# A nanobody interface with a DUF3284 domain protein

An arginine projects from a helix of the target, a DUF3284 domain-containing protein from *Enterococcus cecorum*. The starting nanobody meets it with both an aspartate and aromatic rings, while its third complementarity-determining region (CDR3) lies along a largely hydrophobic surface nearby. All structures and binding effects described here are computed, not measured.

Target sequence: MKVTRTIPVTSDEFYDCIENEVMQHAQSKKIHSGLTYNILNKKSGINTTIHIIEYTRHQCYSFTFSSLSENITISYHTEETEDGLKIKMEQIIDGYETKKMNKIFKWFSDGVYLGRMTDTIFEMQKKIEKQRKVV

Starting binder: QVQLQESGGGSVQAGGSLRLSCVASGSIDSINFMDWYRQAPGKQRELVAGISSRGRANYGDFVKGRFTISRDNAKNTVYLQMDSLKPEDTAVYYCAAFNFSIAVGFIAYWGHGTQVTVSS

Here is the predicted structure of the unmutated complex.
């Protein structure tokens, strides 16, 4: 499933948001292809595993995240344009049951995840716009 | 870490109404979606309703206009108004909170659940 959006942010602003969050969770000074780390929910003890497939600043960020039963791959491909940063987002779902979907994950096939990620990109844009009030 | 506390469950006759509440506390600044799920004995957990921090709502197909999700961001609380209740709605109802981010996908937090029982 694919979604494309052009938003009025710079490529540096977009990739800085990615790098800051990854470094916070991974406790790493550098994001790179092949980086794997866990985010532990201390109360539940459940890990979310993140595996970065590709990172090329200003071009591409692709990663897999997993929970108890499913792996989801998210890819961003970006290009600066005269109208802002063009972001092509792609979602790939790799479940353990290829013949049937689990009902709790049906909202991935219904586009709920991509809709929520689109809203998240919009929230990121708003945070960046507020931070630009340096003058 | 995020903690969720459900309330408002109970027993009601068919055709009746209940209002569920879920209060979020802890590291909640990153929470951008809150959902209600339900699980009846012997069944899988299923989405009832979800709502974004901006108020965009979505519903499971079985809701058919009978339930309404709403959010009070100042109180970090979501509500599920359940009207025209049927015995088939009998389940444990779980609140869930999500941190969706461009960098890591999502992190989910779950409440302990509240029982809803609808009698014939």
């Amino acid at each position: 499933m694919k979604v494309t959006r052009t938003i009025p942010v710079t490529s540096d602003e977009f990739y800085d948001c990615i790098e800051n969050e990854v470094m916070q969770h991974a406790q790493s000074k550098k994001i790179h292809s092949g980086l794997t780390y866990n985010i532990l929910n201390k109360k539940s003890g459940i890990n979310t595993t993140i595996h970065i497939i590709e990172y090329t600043r200003h071009q591409c960020y692709s990663f897999t995240f997993s929970s108890l039963s499913e792996n989801i791959t998210i890819s961003y491909h970006t290009e600066e344009t005269e109208d802002g940063l063009k972001i092509k987002m792609e979602q790939i779902i790799d479940g353990y049951e290829t013949k049937k979907m689990n009902k709790i994950f049906k909202w991935f096939s219904d586009g709920v995840y991509l809709g929520r990620m689109t809203d998240t990109i919009f929230e990121m844009q708003k945070k960046i716009e507020k931070q630009r009030k340096v003058v | 870490q995020v903690q969720l506390q459900e309330s408002g469950g109970g027993s009601v006759q068919a055709g009746g109404s209940l209002r569920l509440s879920c209060v979020a506390s802890g590291s909640i600044d990153s929470i951008n979606f809150m959902d209600w799920y339900r699980q009846a004995p012997g069944k899988q957990r299923e989405l009832v309703a979800g709502i974004s921090s901006r108020g965009r709502a979505n519903y499971g197909d079985f809701v058919k206009g009978r339930f309404t999700i709403s959010r009070d961001n100042a109180k970090n609380t979501v509500y599920l108004q359940m009207d025209s209740l049927k015995p088939e709605d009998t389940a444990v109802y779980y609140c869930a909170a999500f941190n969706f981010s461009i960098a890591v996908g999502f992190i989910a937090y779950w409440g302990h659940g509240t029982q809803v029982t609808v009698s014939s």

Numbering runs sequentially along each chain and follows no antibody scheme. Each variant is made from the incumbent, the best design so far, and compared with it.

## The CDR3 tip and the helix around target Arg116

Variant 1 mutates binder asparagine 32 to isoleucine and valine 104 to glutamine. Asn32 only grazes target Thr120, while Val104 rests against target Ile39 and Ile50. The predicted effect is positive, and both mutations are carried forward. Ile32 contacts target Thr120 and Glu123. Gln104 retains the valine's partners and adds hydrogen bonds to target Tyr37 and the Glu21 backbone. Either better packing in CDR1 or longer reach in CDR3 could be responsible.

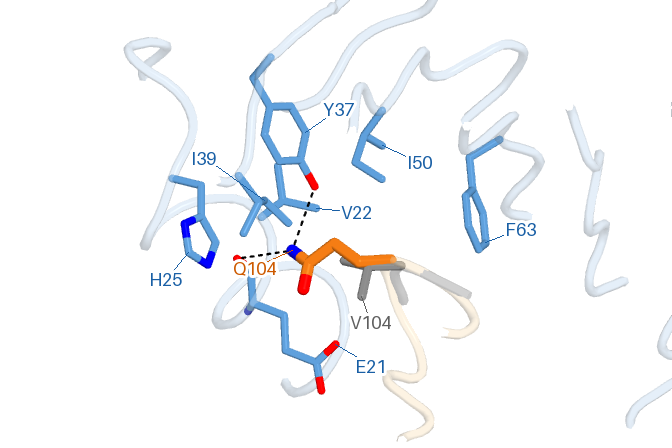
Valine 104 to glutamine, with the old side chain gray, the new one orange and target residues, including Glu21, Tyr37, Ile39 and Ile50, blue. The close-ups each come from a single predicted structure, whose polar contacts are dashed; the text follows the consensus of the predictions, so the two can differ.

Variant 2 combines arginine 56 to lysine, serine 101 to lysine and tyrosine 109 to alanine. Arg56 engages target Gly115 and Asp119, Ser101 hydrogen-bonds to target Glu21, and Tyr109 brushes target Asn41. This variant is expected to be a weaker binder and is dropped. Neither Lys56 nor Ala109 holds a lasting contact, and Lys101 lies against Glu21 but near the positive target Lys127. That repulsion and the lost Asp119 salt bridge are both plausible costs.

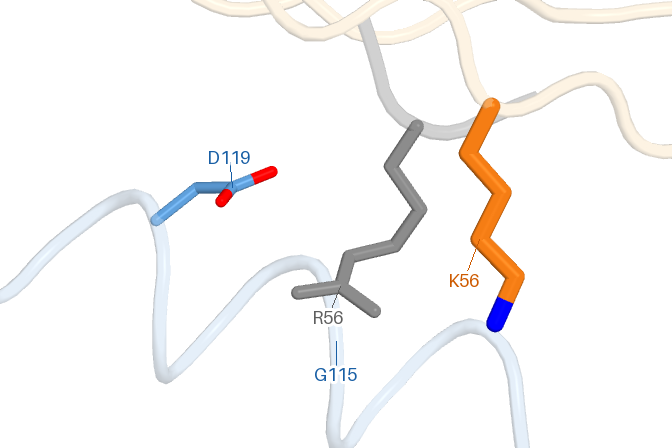
Arginine 56 to lysine, beside target Gly115 and Asp119.

Variant 3 changes isoleucine 32 to leucine, asparagine 58 to aspartate and serine 101 to arginine. On the target, Ile32 touches Thr120 and Glu123, Asn58 touches Val112, and Ser101 bonds to Glu21. The result is a predicted gain, making this the incumbent. Leu32 also reaches target Asp119, and Asp58 forms a salt bridge with target Arg116, whereas Arg101 only skims target Glu21 and His25. The new charge pair is a likely contributor, although it is not tested alone and binder Arg56 loses its own bridge.

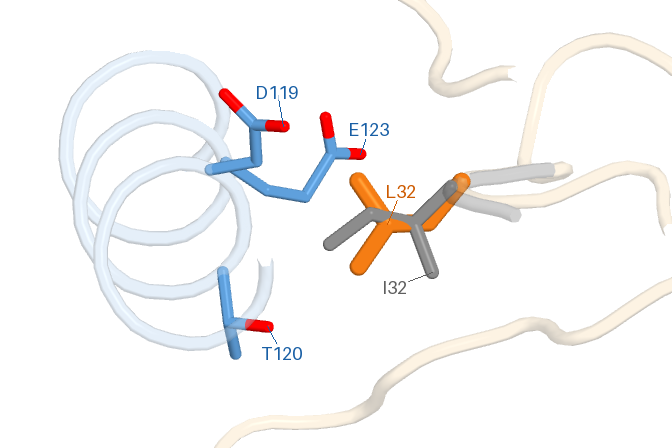
Isoleucine 32 to leucine, with target Asp119, Thr120 and Glu123.

## CDR3 and the hydrophobic surface

Variant 4 mutates isoleucine 28 to threonine, leucine 32 to isoleucine and glycine 105 to proline. Ile28 has no stable partner, Leu32 meets target Asp119, Thr120 and Glu123, and Gly105 sits loosely over target Phe63, Phe65 and Ile74. A large predicted loss leaves the incumbent in place. Thr28 stays unengaged, Ile32 keeps only Glu123, and Pro105 meets Phe63. The binder shifts, and its Phe100 loses a backbone hydrogen bond to target Lys127. A rigid proline may be awkward in this particular loop sequence, but the mutations cannot be separated.

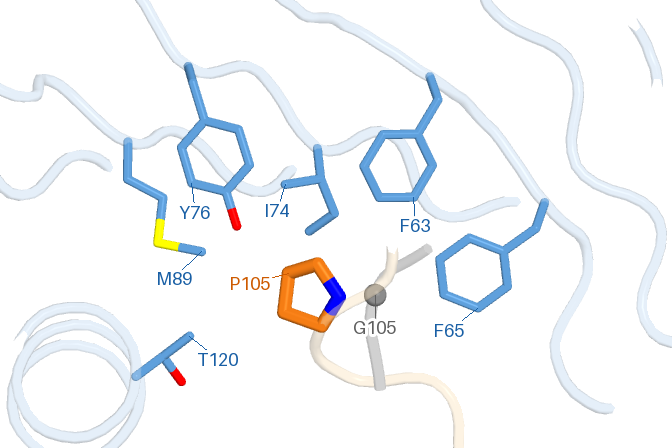
Glycine 105 to proline, near target Phe63, Phe65 and Ile74.

Variant 5 pairs leucine 32 to isoleucine with phenylalanine 106 to arginine. Leu32 has the same helix contacts, and Phe106 lies against target Phe65, Ile74 and Thr120. The pair is predicted to weaken binding greatly and is discarded. Ile32 again keeps only Glu123, Arg106 keeps only Phe65, and binder Asp58 loses its salt bridge. Placing a charge in a mostly nonpolar site probably carries a desolvation penalty.

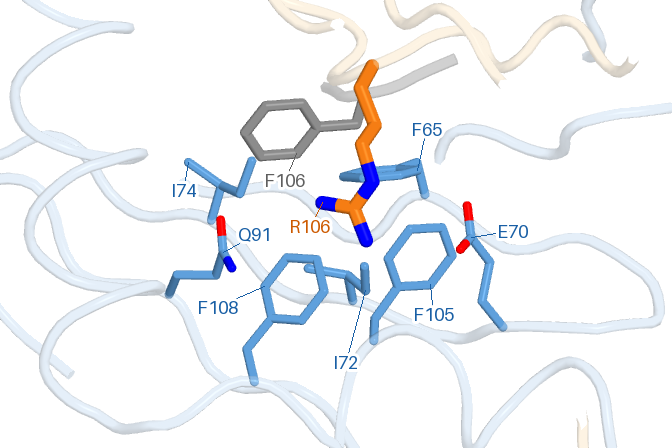
Phenylalanine 106 to arginine, among target Phe65, Ile72, Ile74 and Phe108.

Variant 6 introduces serine 53 to arginine, aspartate 58 to asparagine, isoleucine 102 to threonine and tyrosine 109 to glycine. Ser53 and Tyr109 lightly touch target Glu123 and Asn41, respectively, and Asp58 pairs with target Arg116. Ile102 nestles among target Phe14, Ile18, Tyr76 and Met124. The predicted effect is strongly negative, so none is kept. No reliable pose emerges to explain it, although the smaller, polar threonine and the removed negative charge are reasonable suspects.

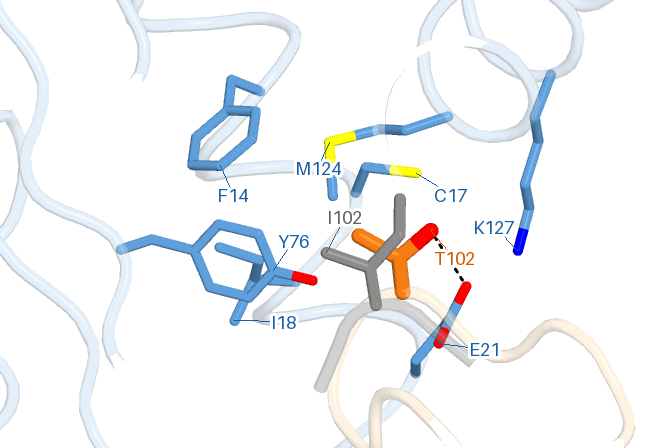
Isoleucine 102 to threonine, with target Phe14, Ile18, Tyr76 and Met124.

## The charged helix and the surface around target Glu21

Variant 7 changes phenylalanine 33 to glutamate and arginine 54 to lysine. Phe33 contacts target Trp107 and Arg116, while Arg54 pairs with target Asp119 and leans on Phe122. The variant is expected to be a much weaker binder and is set aside. Glu33 gains a salt bridge to Arg116, but binder Asp58 loses its own, and Lys54 scarcely reaches either former partner. The glutamate thus seems to displace an existing interaction, and lysine appears to substitute poorly for arginine's broad guanidinium group.

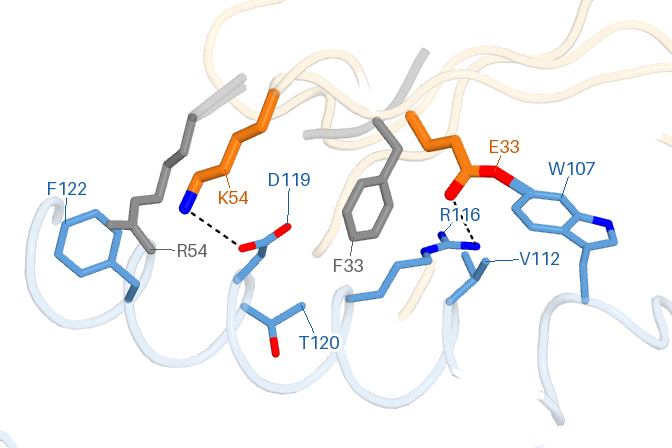
Phenylalanine 33 to glutamate and arginine 54 to lysine, with target Trp107, Arg116, Asp119 and Phe122.

Variant 8 combines leucine 32 to isoleucine, glutamine 104 to leucine, glycine 105 to proline and isoleucine 107 to threonine. Leu32 and Gly105 sit as described for variant 4, and Ile107 has no persistent contact. Gln104 hydrogen-bonds to target Glu21 and Tyr37 and touches Ile39 and Ile50. The combination is predicted to strengthen binding and becomes the incumbent.

In a shifted pose, Leu104 contacts target Glu21, His25, Tyr37 and Ile39, and its backbone bonds to Glu21. Pro105 covers target Ile50, Phe63 and Phe65, Ile32 touches Glu123, and Thr107 remains free. Because Ile32 and Pro105 also occur in variant 4, their value apparently depends on context. A neighboring leucine may let the proline settle onto the hydrophobic strands, although those variants also differ at positions 28 and 107.

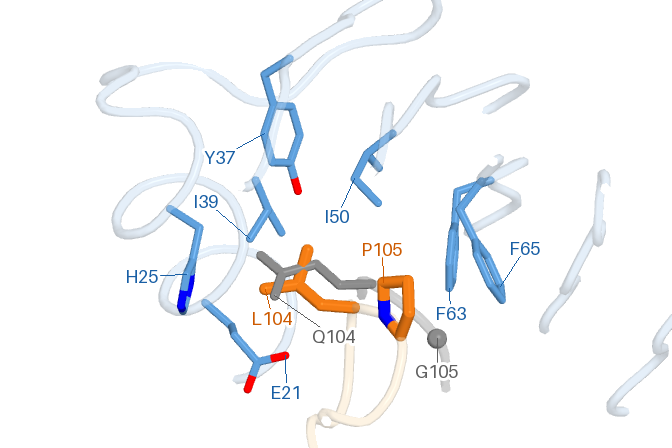
Glutamine 104 to leucine and glycine 105 to proline, with target Glu21, His25, Tyr37, Ile39, Ile50, Phe63 and Phe65.

Variant 9 reverts isoleucine 32 to asparagine, arginine 101 to serine and leucine 104 to valine. Ile32 contacts target Glu123, Arg101 now rests on target Glu21, and Leu104 spans the patch just described. The predicted loss is large, and the incumbent stands. Asn32 and Ser101 hydrogen-bond to the respective glutamates, but Val104 retains only target His25 and Ile39. The pose moves, and the binder framework loses contact with target Phe108. The added hydrogen bonds apparently cannot offset the reduced packing.

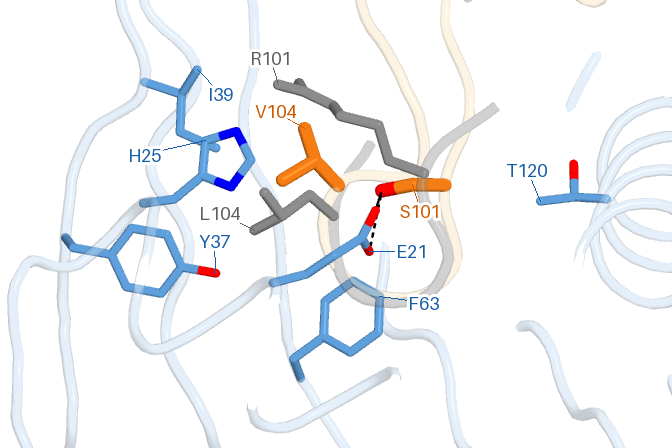
Leucine 104 to valine and arginine 101 to serine, near target Glu21, His25, Tyr37 and Ile39.

Variant 10 mutates phenylalanine 33 to threonine, arginine 54 to threonine, phenylalanine 100 to valine and leucine 104 to glutamine. Along the target helix, Phe33 covers Arg116 and Asp119, Arg54 engages Asp119 and Phe122, and Phe100 meets Glu123, Met124 and Lys127. Leu104 occupies the patch around target Tyr37. Binding is predicted to weaken sharply, and the variant is rejected. Its placement is too uncertain to assign contacts, but shrinking several large side chains probably removes much of the helix-facing surface.

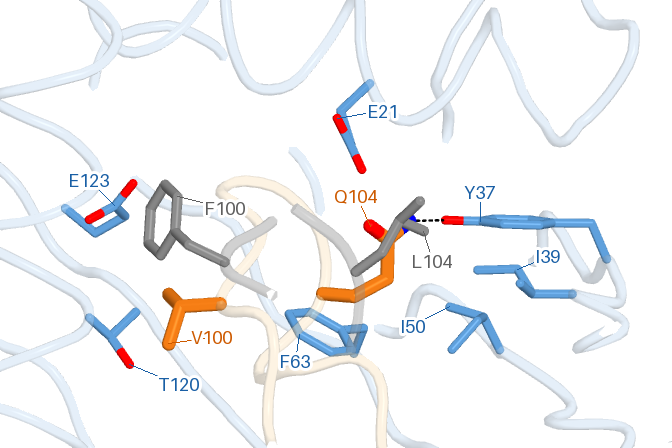
Leucine 104 to glutamine and phenylalanine 100 to valine, with target Glu21, Tyr37, Ile39 and Glu123.

## CDR2 and the neighboring loops

Variant 11 carries arginine 56 to valine, aspartate 58 to serine, tyrosine 59 to isoleucine and alanine 103 to tyrosine. Arg56 and Asp58 form salt bridges with target Asp119 and Arg116, respectively, and Tyr59 grazes target Val112. Ala103 fits against target Ile18, Glu21 and Tyr61. The outcome is a large predicted loss, and nothing is retained. Without a dependable pose, loss of the charge pairs and crowding by Tyr103 remain conjectures.

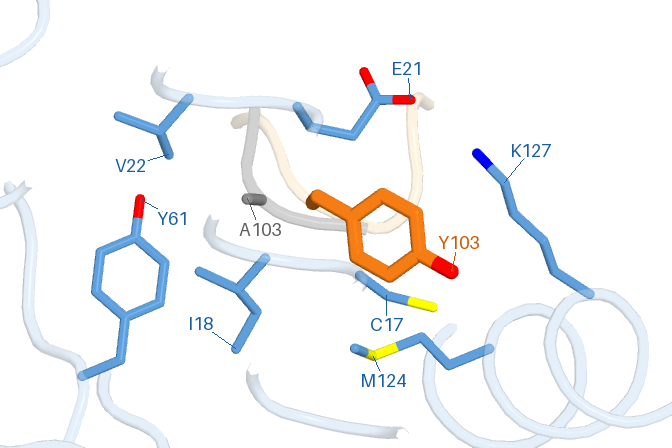
Alanine 103 to tyrosine, among target Ile18, Glu21 and Tyr61.

Variant 12 changes serine 52 to phenylalanine and aspartate 58 to tyrosine. Ser52 lies against target Asp119, and Asp58 contacts target Val112 and Arg116. A much weaker binder is expected, so the incumbent remains. The complex cannot be modelled with confidence. The rings may be too bulky so close to the helix, and tyrosine cannot replace the aspartate's charge.

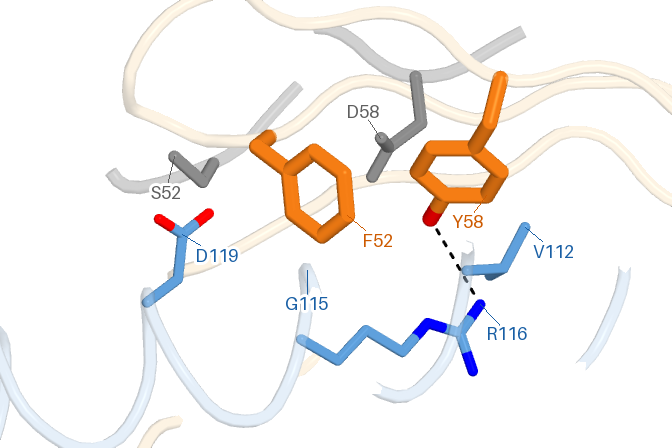
Serine 52 to phenylalanine and aspartate 58 to tyrosine, beside target Val112, Arg116 and Asp119.

Variant 13 combines arginine 54 to lysine with leucine 104 to histidine. Arg54 holds target Asp119 and Phe122, while Leu104 contacts target Glu21, His25, Tyr37 and Ile39. The predicted effect is strongly negative, and both are dropped. In the shifted complex, Lys54 loses the salt bridge and approaches the like-charged target Lys126. His104 hydrogen-bonds to Tyr37 but gives up Glu21. As in variant 7, positive charge alone seems insufficient at position 54, although the histidine may share the cost.

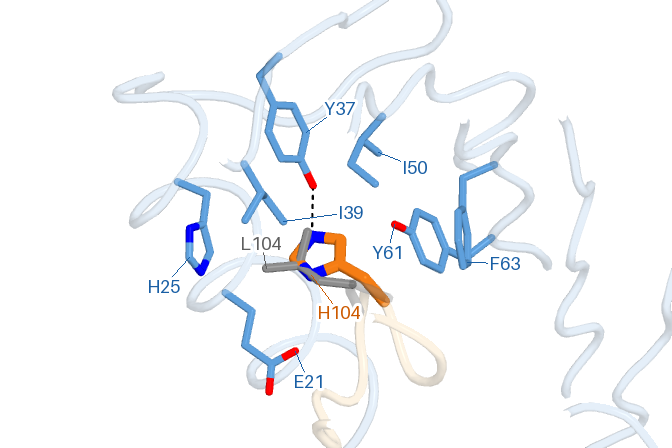
Leucine 104 to histidine, with target Glu21, His25, Tyr37, Ile39 and Ile50.

Variant 14 introduces aspartate 35 to glutamate, arginine 54 to alanine, phenylalanine 100 to histidine and arginine 101 to leucine. Asp35 and Arg54 pair with target Arg116 and Asp119, respectively. Phe100 covers target Glu123, Met124 and Lys127, and Arg101 touches target Glu21. These mutations are predicted to weaken binding greatly and are not adopted. No trustworthy pose is available, so disturbed charge pairing and poorer packing are only possible explanations.

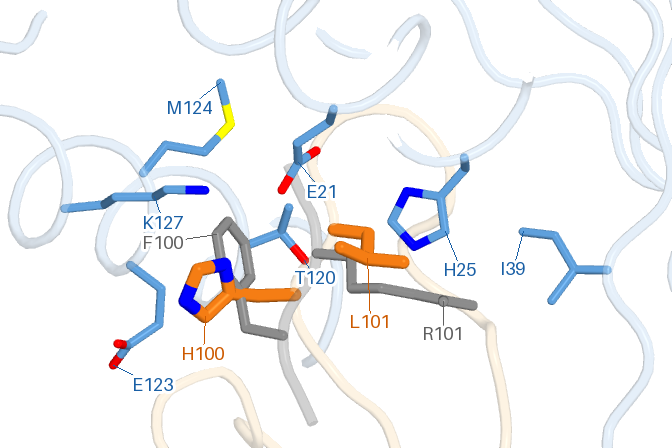
Phenylalanine 100 to histidine and arginine 101 to leucine, near target Glu21, Glu123, Met124 and Lys127.

Variant 15 mutates glycine 50 to phenylalanine and arginine 54 to leucine. Gly50 makes marginal contact with target Arg116, and Arg54 engages target Asp119 and Phe122. A predicted loss keeps the incumbent unchanged. Phe50 reaches target Val112 and Arg116, while Leu54 preserves contact with both partners but cannot form a salt bridge. Binder Tyr37 and Leu47 also lose target Phe108. The missing charge pair and framework packing probably outweigh the new ring's contacts.

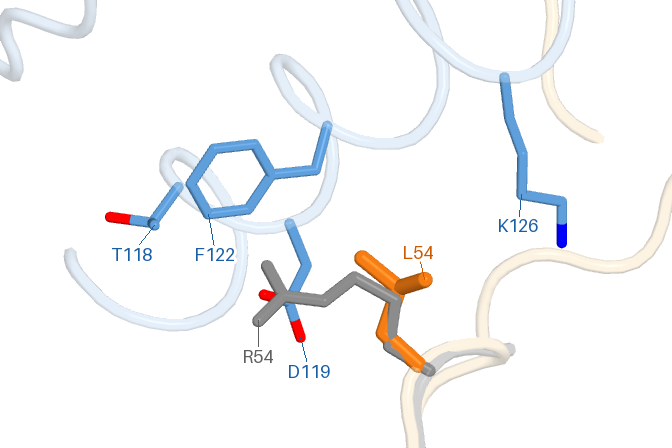
Arginine 54 to leucine, with target Asp119, Phe122 and Lys126.

## The interface as a whole

Variant 8 is the best design overall and is expected to be a much stronger binder than the start, with a confidently modelled interface. It carries Ile32, Asp58, Arg101, Leu104, Pro105 and Thr107 in place of the starting residues.

Final binder: QVQLQESGGGSVQAGGSLRLSCVASGSIDSIIFMDWYRQAPGKQRELVAGISSRGRADYGDFVKGRFTISRDNAKNTVYLQMDSLKPEDTAVYYCAAFNFRIALPFTAYWGHGTQVTVSS

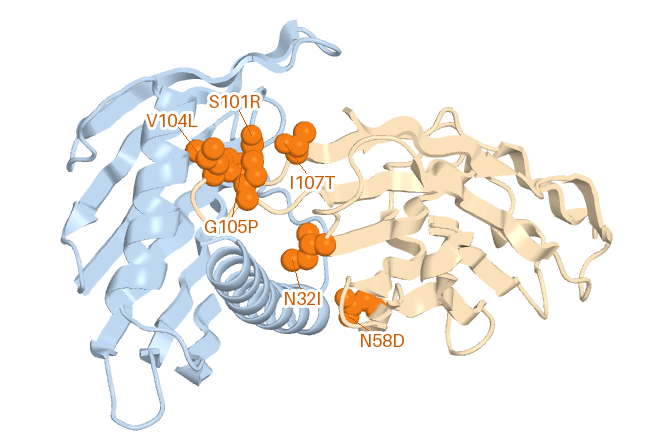
The whole final complex, with the target pale blue, the binder pale orange and side chains that differ from the start as orange spheres.

The predictions favor a hydrophobic CDR3: an aromatic ring at 100 against the target helix, isoleucine at 102 beside target Phe14 and Ile18, a small residue at 103, leucine with proline at 104 and 105 over the strands, and phenylalanine at 106. The backbone of residues 102 to 104 anchors this loop to target Glu21.

Along the charged helix, they favor binder aspartates at 35 and 58 for target Arg116, arginines at 54 and 56 for target Asp119, and Phe33 across both. Framework Tyr37 and Leu47 complete the interface at target Phe108.

The changes to avoid are replacing Arg54, even with lysine, adding bulk at 52 or 103, and putting polar or charged side chains at 102 or 106. Every variant carries more than one mutation, so each of these preferences is inferred from predicted combinations.